# Reading side-chain swaps in a minibinder for an ester cyclase

The target is an ester cyclase from Actinomycetes, or possibly one domain of it.

Target sequence: MARLVRAGELEVSGEDQAEAATYFDTEKFRFHGADGFESDFAGLTAYFASVREAFDDRAIRRGIVVAEDDHLACQTWIEGTFAREFTQSPVGPLPPNGKRVVFDLINIFRFDDRGRLVEEWVRNDSRSLLRQLGAEGS

Starting minibinder sequence: MSPEERAKIERTAREQAERVLAAARRAAEKGSKSGMHVVEDMLAAFAVDNSPEAVERFREILEERGLDLSRYDFP

Folding the sequences together gives this model.
Amino acid sequence: MARLVRAGELEVSGEDQAEAATYFDTEKFRFHGADGFESDFAGLTAYFASVREAFDDRAIRRGIVVAEDDHLACQTWIEGTFAREFTQSPVGPLPPNGKRVVFDLINIFRFDDRGRLVEEWVRNDSRSLLRQLGAEGS
Amino acid sequence: MSPEERAKIERTAREQAERVLAAARRAAEKGSKSGMHVVEDMLAAFAVDNSPEAVERFREILEERGLDLSRYDFP
């Protein structure tokens, strides 16, 4: 199974986090998220844990995938039902609203010569996300 | 399957096949190991997120265009 697809599925499902880590260079990995969020591998792991804690019935899908050498960019949707407090939302802890939420993302990934993830950039439509979370205008 | 659904499958498969072929050519020209891994991830992403019919059409197009799928981990 290709590393990117499997890593994403494991991060979203929360299954076999030891396997998920094998798809990254966990010492070098850098994550550049929306709204100034920056982290290493441990920080990204904590972020996905907060997503799993807040959302039920989670899924991940990819759309258009483009590449240039060791960089891959794609459309990604991560979905879930907002069922519990989302502590690491873009505006801090938010109470659930029971709605189906879609993280509508553009990702760029960089890979090393062993095929491991070493860097990632994510952008989203933060206004749309906050609206779905019930936080627009707060 | 409606004619509209069949046309969308064809368009989607062809568009992604062109991107894969371009990435594969570039990886081969550079001798890039990371580029080859990227091509494998492109193939897998399409296979996971599309219907079996779209995946089969995608495979046919790549083979018609001469991509040696044996070089990649592709189902």
């Amino acid at each position: 199974m290709a590393r990117l697809v499997r890593a994403g599925e494991l991060e979203v499902s929360g299954e076999d986090q030891a396997e998920a880590a094998t798809y990254f260079d966990t010492e070098k990995f850098r994550f550049h998220g929306a709204d100034g969020f920056e982290s290493d591998f441990a920080g990204l792991t904590a972020y996905f844990a907060s997503v799993r804690e807040a959302f039920d019935d989670r899924a991940i899908r990819r759309g258009i995938v483009v590449a240039e050498d060791d960089h891959l960019a794609c459309q990604t949707w991560i979905e879930g039902t907002f069922a519990r407090e989302f502590t690491q939302s873009p505006v801090g802890p938010l109470p659930p609203n029971g709605k189906r939420v879609v993280f509508d993302l553009i990702n760029i990934f960089r890979f090393d010569d062993r095929g491991r993830l070493v860097e990632e950039w994510v952008r989203n439509d933060s206004r749309s996300l906050l609206r779905q979370l019930g936080a627009e205008g707060s | 399957m409606s004619p509209e659904e069949r046309a969308k499958i064809e368009r989607t498969a062809r568009e992604q096949a062109e991107r894969v072929l371009a990435a594969a050519r570039r990886a081969a020209e550079k001798g890039s190991k990371s580029g080859m891994h990227v091509v494998e991830d492109m193939l897998a992403a399409f296979a996971v997120d599309n219907s079996p019919e779209a995946v089969e059409r995608f495979r046919e197009i790549l083979e018609e265009r001469g991509l040696d799928l044996s070089r990649y981990d592709f189902p």

Every structure described here, and every gain, loss or tie in binding, was a computational estimate rather than a measurement.

## 1. Q16→N

The mutant carrying Q16→N was predicted to bind the target less well than the parent sequence, meaning the best design so far. In the binder's first helix, Q16 had hydrogen-bonded to the backbone of target V65. Asparagine offers the same amide on a shorter arm and may have fallen short, although the mutant gave no reliable pose in which to check.

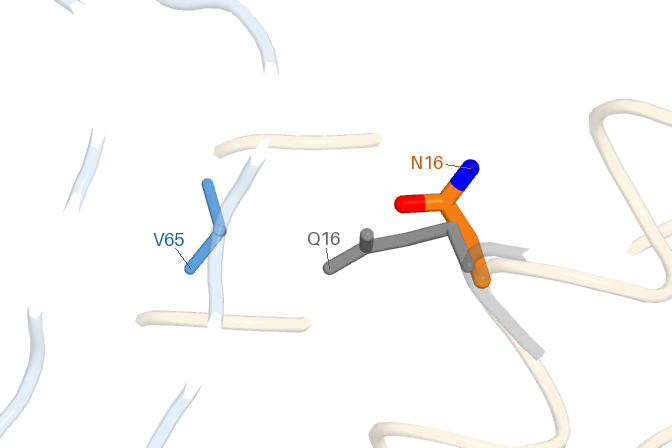
Q16→N near target V65, with the old side chain in gray, the new one in orange and target residues in blue. Each close-up shows one of several predicted models, with close polar atoms joined by dashes; the text follows the consensus of the predictions, so the two can differ.

## 2. K33→M and D73→E

K33→M with D73→E, versus the parent sequence: about equal in predicted binding. In the binder's second helix, K33 had rested against target D113, which methionine only brushed. Binder loop residue 73 grazed target M1 as either acid. The tie suggested that the lysine's charge mattered little, despite its acidic neighbor. Neither swap was kept.

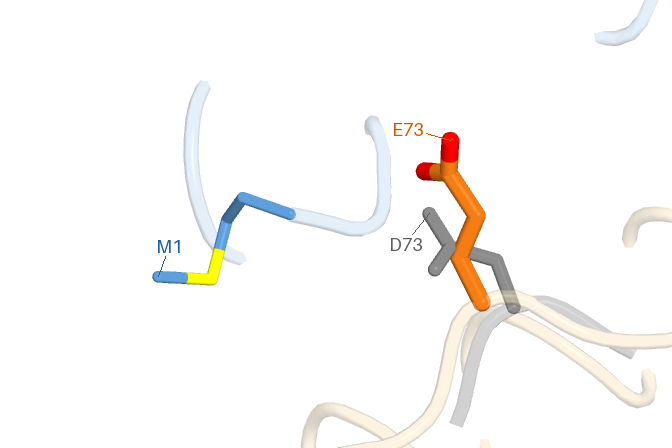
D73→E beside target M1.

## 3. D49→R

For the mutant carrying D49→R, modelled association with the target was disfavored relative to the parent sequence. D49, in the second helix, had lain against target R61 and R62 and hydrogen-bonded to the R62 backbone. No trustworthy pose emerged with arginine. A long, positive side chain would plausibly be both crowded and repelled beside these target arginines.

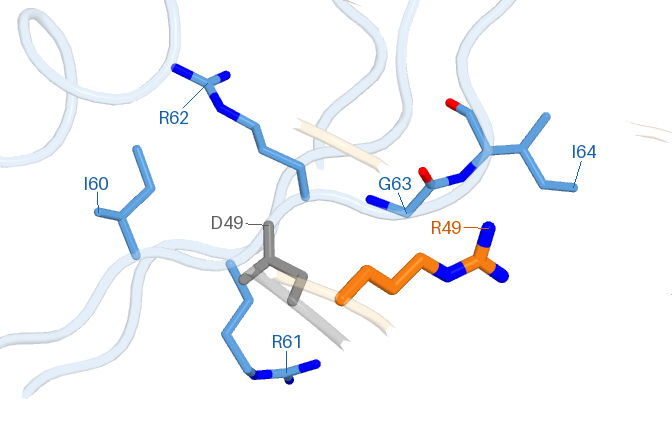
D49→R near target residues I60 through I64, including R61 and R62.

## 4. R14→E

The mutant carrying R14→E far outperformed the parent sequence in predicted binding and became the new parent. Neither residue at this first-helix position made steady contact with the target. Elsewhere, binder D49 gained a salt bridge with target R62, while binder H37 lost its hydrogen bonds and packing with target R3. These contacts did not readily explain so large a gain. The charge reversal may have acted indirectly, through the binder's fold or overall electrostatics.

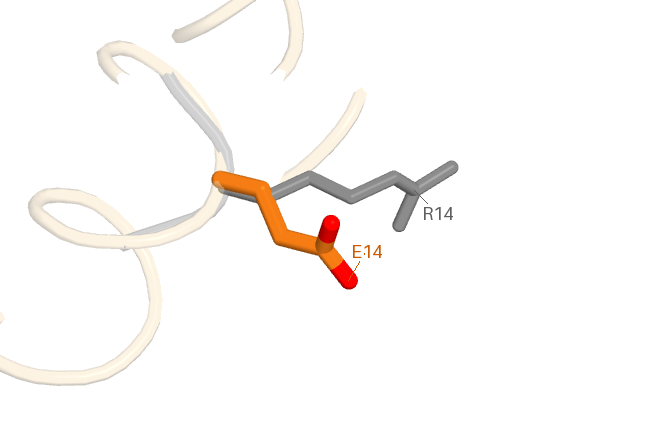
R14→E, with no target residue near enough to be drawn.

## 5. E40→S and M42→Q

E40→S with M42→Q, versus the parent sequence: much weaker predicted binding. Both swaps lay in the second helix. E40 had only skimmed target M1, and serine skimmed target A2. M42 had covered target V65, V66 and A67, whereas glutamine retained only V65, adding a hydrogen bond to its backbone. The salt bridge from binder D49 to target R62 also disappeared. Placing a polar amide on a hydrophobic patch was a likely cost, but neither swap was tested alone.

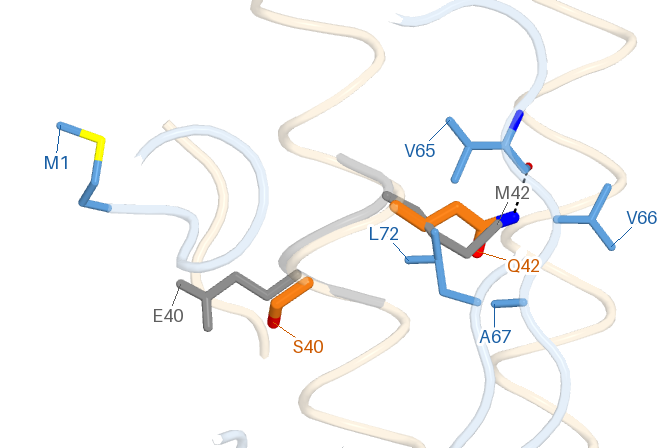
M42→Q and E40→S, with target M1, V65, V66, A67 and L72.

## 6. K33→R and E40→D

For the mutant carrying K33→R and E40→D, predicted association was on par with the parent sequence, which stayed in place. Arginine touched target D113 more lightly than lysine had, and the shorter acid at binder position 40 lost its faint contact with target M1. Both swaps preserved charge and altered only peripheral contacts, which probably accounted for the tie.

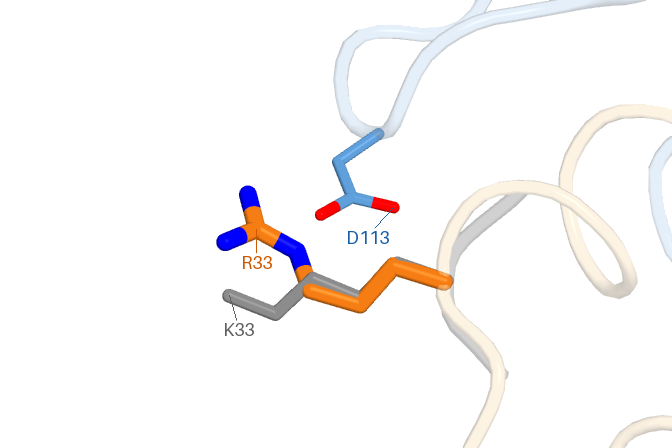
K33→R beside target D113.

## 7. D41→F

The mutant carrying D41→F was predicted to underperform the parent sequence. From the second helix, D41 had hydrogen-bonded to the backbone of target R3 and L4. Phenylalanine kept the packing against L4 and reached target V5, V65, L72 and C74, but could not make those bonds. A carboxylate suits the exposed backbone NH groups at the start of a helix, and the added hydrophobic contact apparently did not repay its loss.

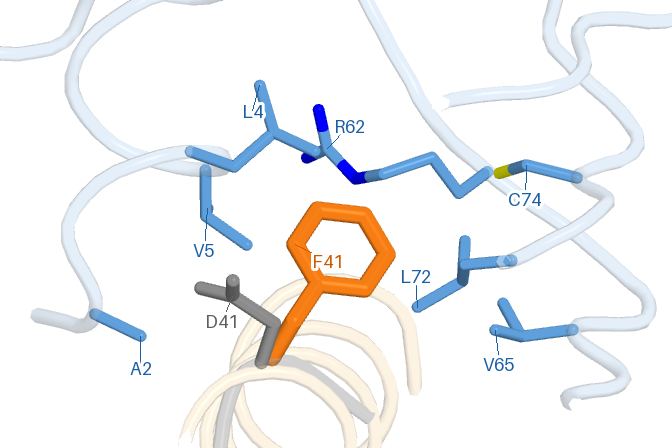
D41→F among target A2, L4, V5, R62, V65, L72 and C74.

## 8. Q16→L, G35→K, E40→K and D49→E

Q16→L, G35→K, E40→K and D49→E together, versus the parent sequence: much weaker predicted binding. The complex could not be modelled with confidence. Leucine had no way to replace the hydrogen bond from Q16 to target V65. Lysines added bulk and positive charge where G35 and E40 had grazed target D69 and M1, respectively, and glutamate lengthened the acid fitted against target R61 and R62. The loss could not be assigned to any one swap.

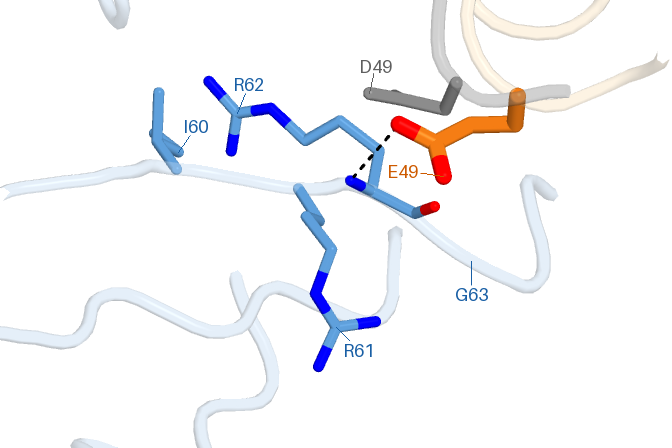
D49→E near target I60, R61, R62 and G63.

## 9. S34→A

For the mutant carrying S34→A, predicted association was favored over the parent sequence, and the swap was carried forward. Both serine and alanine, near the start of the second helix, sat against target D70. Binder H37 also regained a hydrogen bond to target R3. Alanine favors helices and has no hydroxyl to strip of water on binding, either of which could have helped.

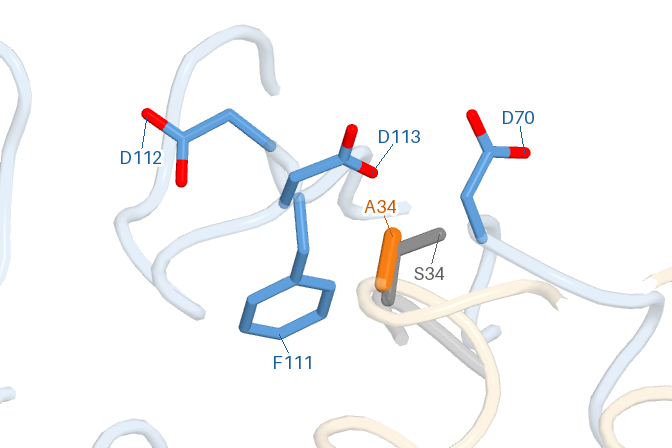
S34→A with target D70, F111, D112 and D113.

## 10. K33→P, A44→N, A45→L and V48→S

The mutant carrying K33→P, A44→N, A45→L and V48→S outperformed the parent sequence in predicted binding, and all four second-helix swaps were kept. P33, N44 and S48 retained their predecessors' contacts with target D113, A2 and V5, respectively. The clearest change was at position 45, where alanine had scarcely reached target V5, R62 and V65, while leucine nestled against them and L72.

Filling this largely hydrophobic hollow was an appealing explanation, although leucine's contribution was not isolated. Elsewhere, binder D73 settled against target M1, and binder D49 lost its salt bridge with target R62.

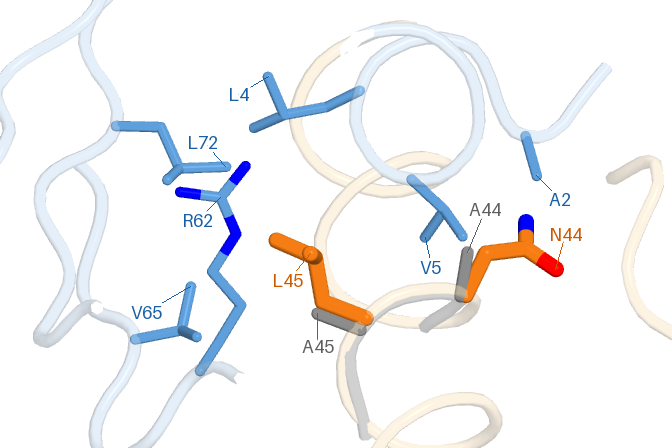
A45→L and A44→N, with target A2, L4, V5, R62, V65 and L72.

## 11. D49→S

D49→S versus the parent sequence: roughly equivalent predicted binding, so aspartate stayed. Serine gave up packing on target R61 but preserved both the contact with target R62 and the hydrogen bond to its backbone. Binder L45 also reached target L4. Taken with the arginine mutant, this suggested that position 49 needed a compact hydrogen-bonding side chain more than a negative charge.

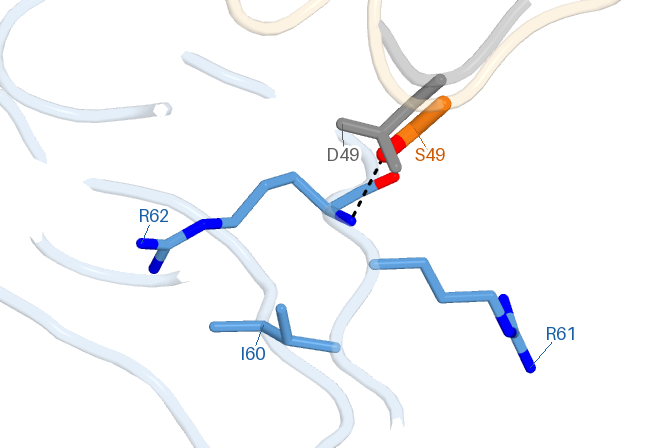
D49→S beside target I60, R61 and R62.

## 12. R26→Q and S51→P

For the mutant carrying R26→Q and S51→P, computed association was favored over the parent sequence, and both swaps were carried forward. In the first helix, R26 had formed a salt bridge with target E68. Glutamine instead hydrogen-bonded to E68 and to the backbone of target D69, against which it also packed. Binder M42 lost its packing on target V65 and V66.

Loop position 51 had no steady target contact before or after. A closer-fitting amide at 26 or a stiffer loop at 51 could have helped, but their effects were not separated.

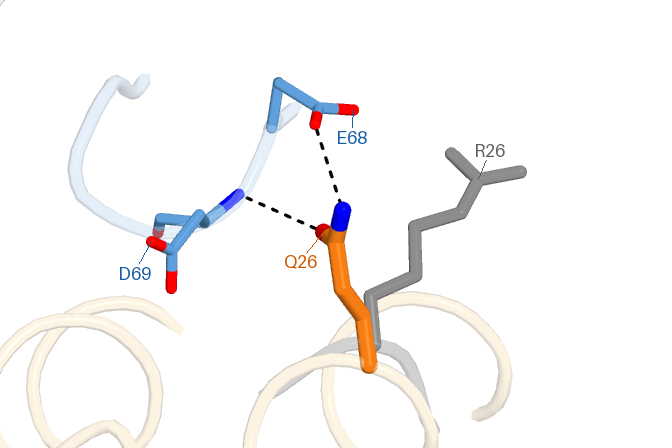
R26→Q with target E68 and D69.

## 13. G35→L

The mutant carrying G35→L was predicted to bind far less well than the parent sequence. Glycine, in the second helix, had just grazed target D69, and leucine pressed against it. Binder Q26, S32 and H37 lost their hydrogen bonds to target E68, D69 and the D113 backbone, respectively, although binder M42 recovered its contacts with target V65 and V66. The glycine probably left room that the target's acidic loop needed to sit close.

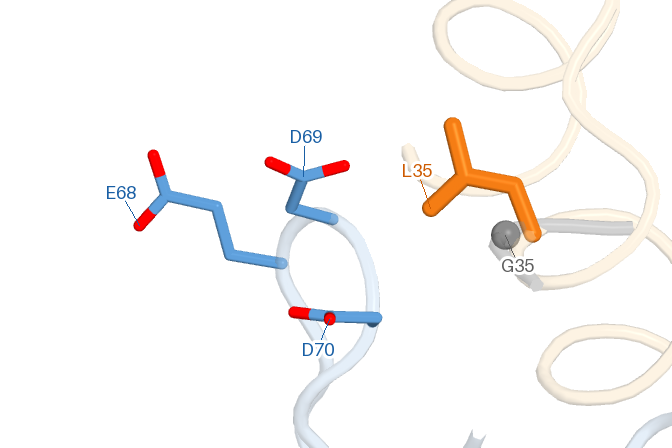
G35→L next to target E68, D69 and D70.

## 14. K30→D and L45→V

K30→D with L45→V, versus the parent sequence: much weaker predicted binding. K30, in the first helix, had formed a salt bridge with target D69, and aspartate put a like charge there instead. Hydrogen bonds from binder Q26 and S32 to target E68 and D69 also went. The shorter valine at 45 still met target V5, R62 and V65 but no longer reached L72. Repulsion and poorer filling could both have contributed.

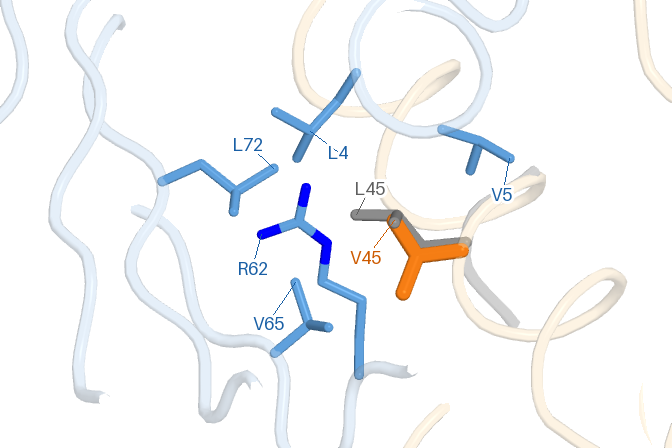
L45→V among target L4, V5, R62, V65 and L72.

## 15. P33→A

For the mutant carrying P33→A, modelled association was about level with the parent sequence, and proline was retained. Alanine leaned on target D113 just as proline had. Together with the methionine and arginine mutants, this pointed to a tolerant position and argued against proline's rigidity as the main source of the gain in mutant 10.

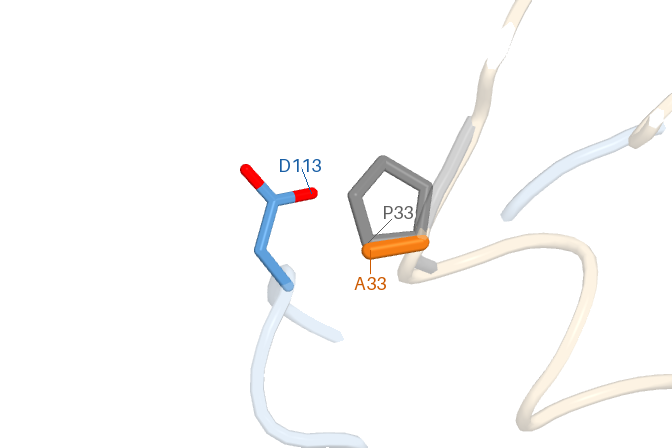
P33→A beside target D113.

## 16. V38→I

The mutant carrying V38→I fell below the parent sequence in predicted binding. V38, in the second helix, had fitted against target D70, L72 and F111. Isoleucine kept these contacts and added target H71, but binder Q26 and S32 lost their hydrogen bonds to target E68 and D69. Valine may already have filled the space, so that even one more carbon shifted the neighboring polar contacts.

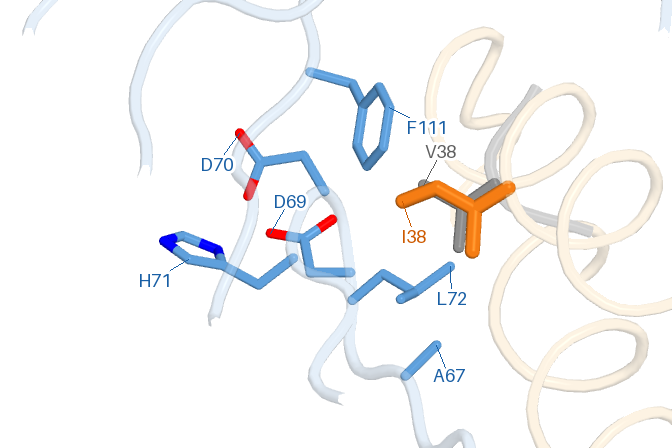
V38→I with target A67, D69, D70, H71, L72 and F111.

## 17. K30→M

K30→M versus the parent sequence: much weaker predicted binding. Methionine still lay against target D69 but could not form lysine's salt bridge. Binder Q26 lost its hydrogen bond to target E68, and binder E40 lost a salt bridge that it made with target R3 in the parent. Renewed packing of binder M42 on target V65 and V66 did not compensate. Since methionine resembles lysine in size, this lone swap implicated the charged tip.

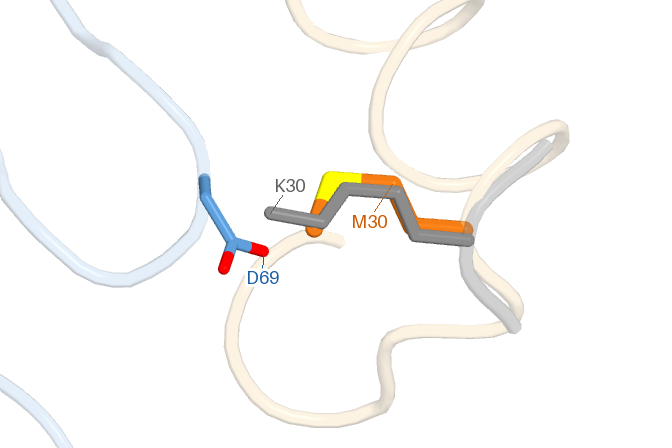
K30→M beside target D69.

## The resulting design and the target's preferences

Mutant 12 was the best design overall, with a confidently modelled interface and far better predicted binding than the start. It carried R14→E, R26→Q, K33→P, S34→A, A44→N, A45→L, V48→S and S51→P.

Final sequence: MSPEERAKIERTAEEQAERVLAAARQAAEKGSPAGMHVVEDMLNLFASDNPPEAVERFREILEERGLDLSRYDFP

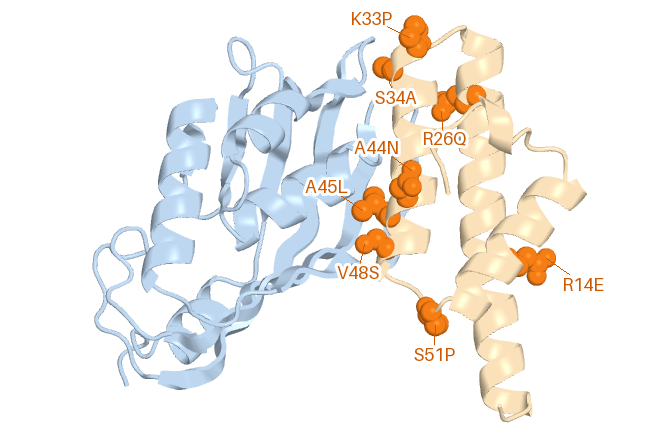
The final complex, with the target in pale blue, the binder in pale orange and side chains changed from the start as orange spheres.

The predictions favored a close polar fit around target E68 and D69. On the binder, that meant a positive K30, hydrogen bonds from Q26 and S32, and little bulk at G35 and A34. Beside these, they favored hydrophobic side chains of the proper size: V38 against target L72 and F111 and, on evidence from combined swaps only, M42 against target A67 and L45 among target V5, V65 and L72.

They also favored hydrogen bonds to the target's backbone, from binder Q16 to V65, D41 to R3 and L4, and a small aspartate or serine at 49 to R62. Binder position 33 was permissive, and glutamate was strongly preferred to arginine at 14 for reasons the contacts left unclear.

The binder changes to avoid, by these predictions, were removing the charge at 30, enlarging 35 or 38, shortening 16, placing arginine at 49, and trading the hydrogen bonds of D41 for hydrophobic bulk.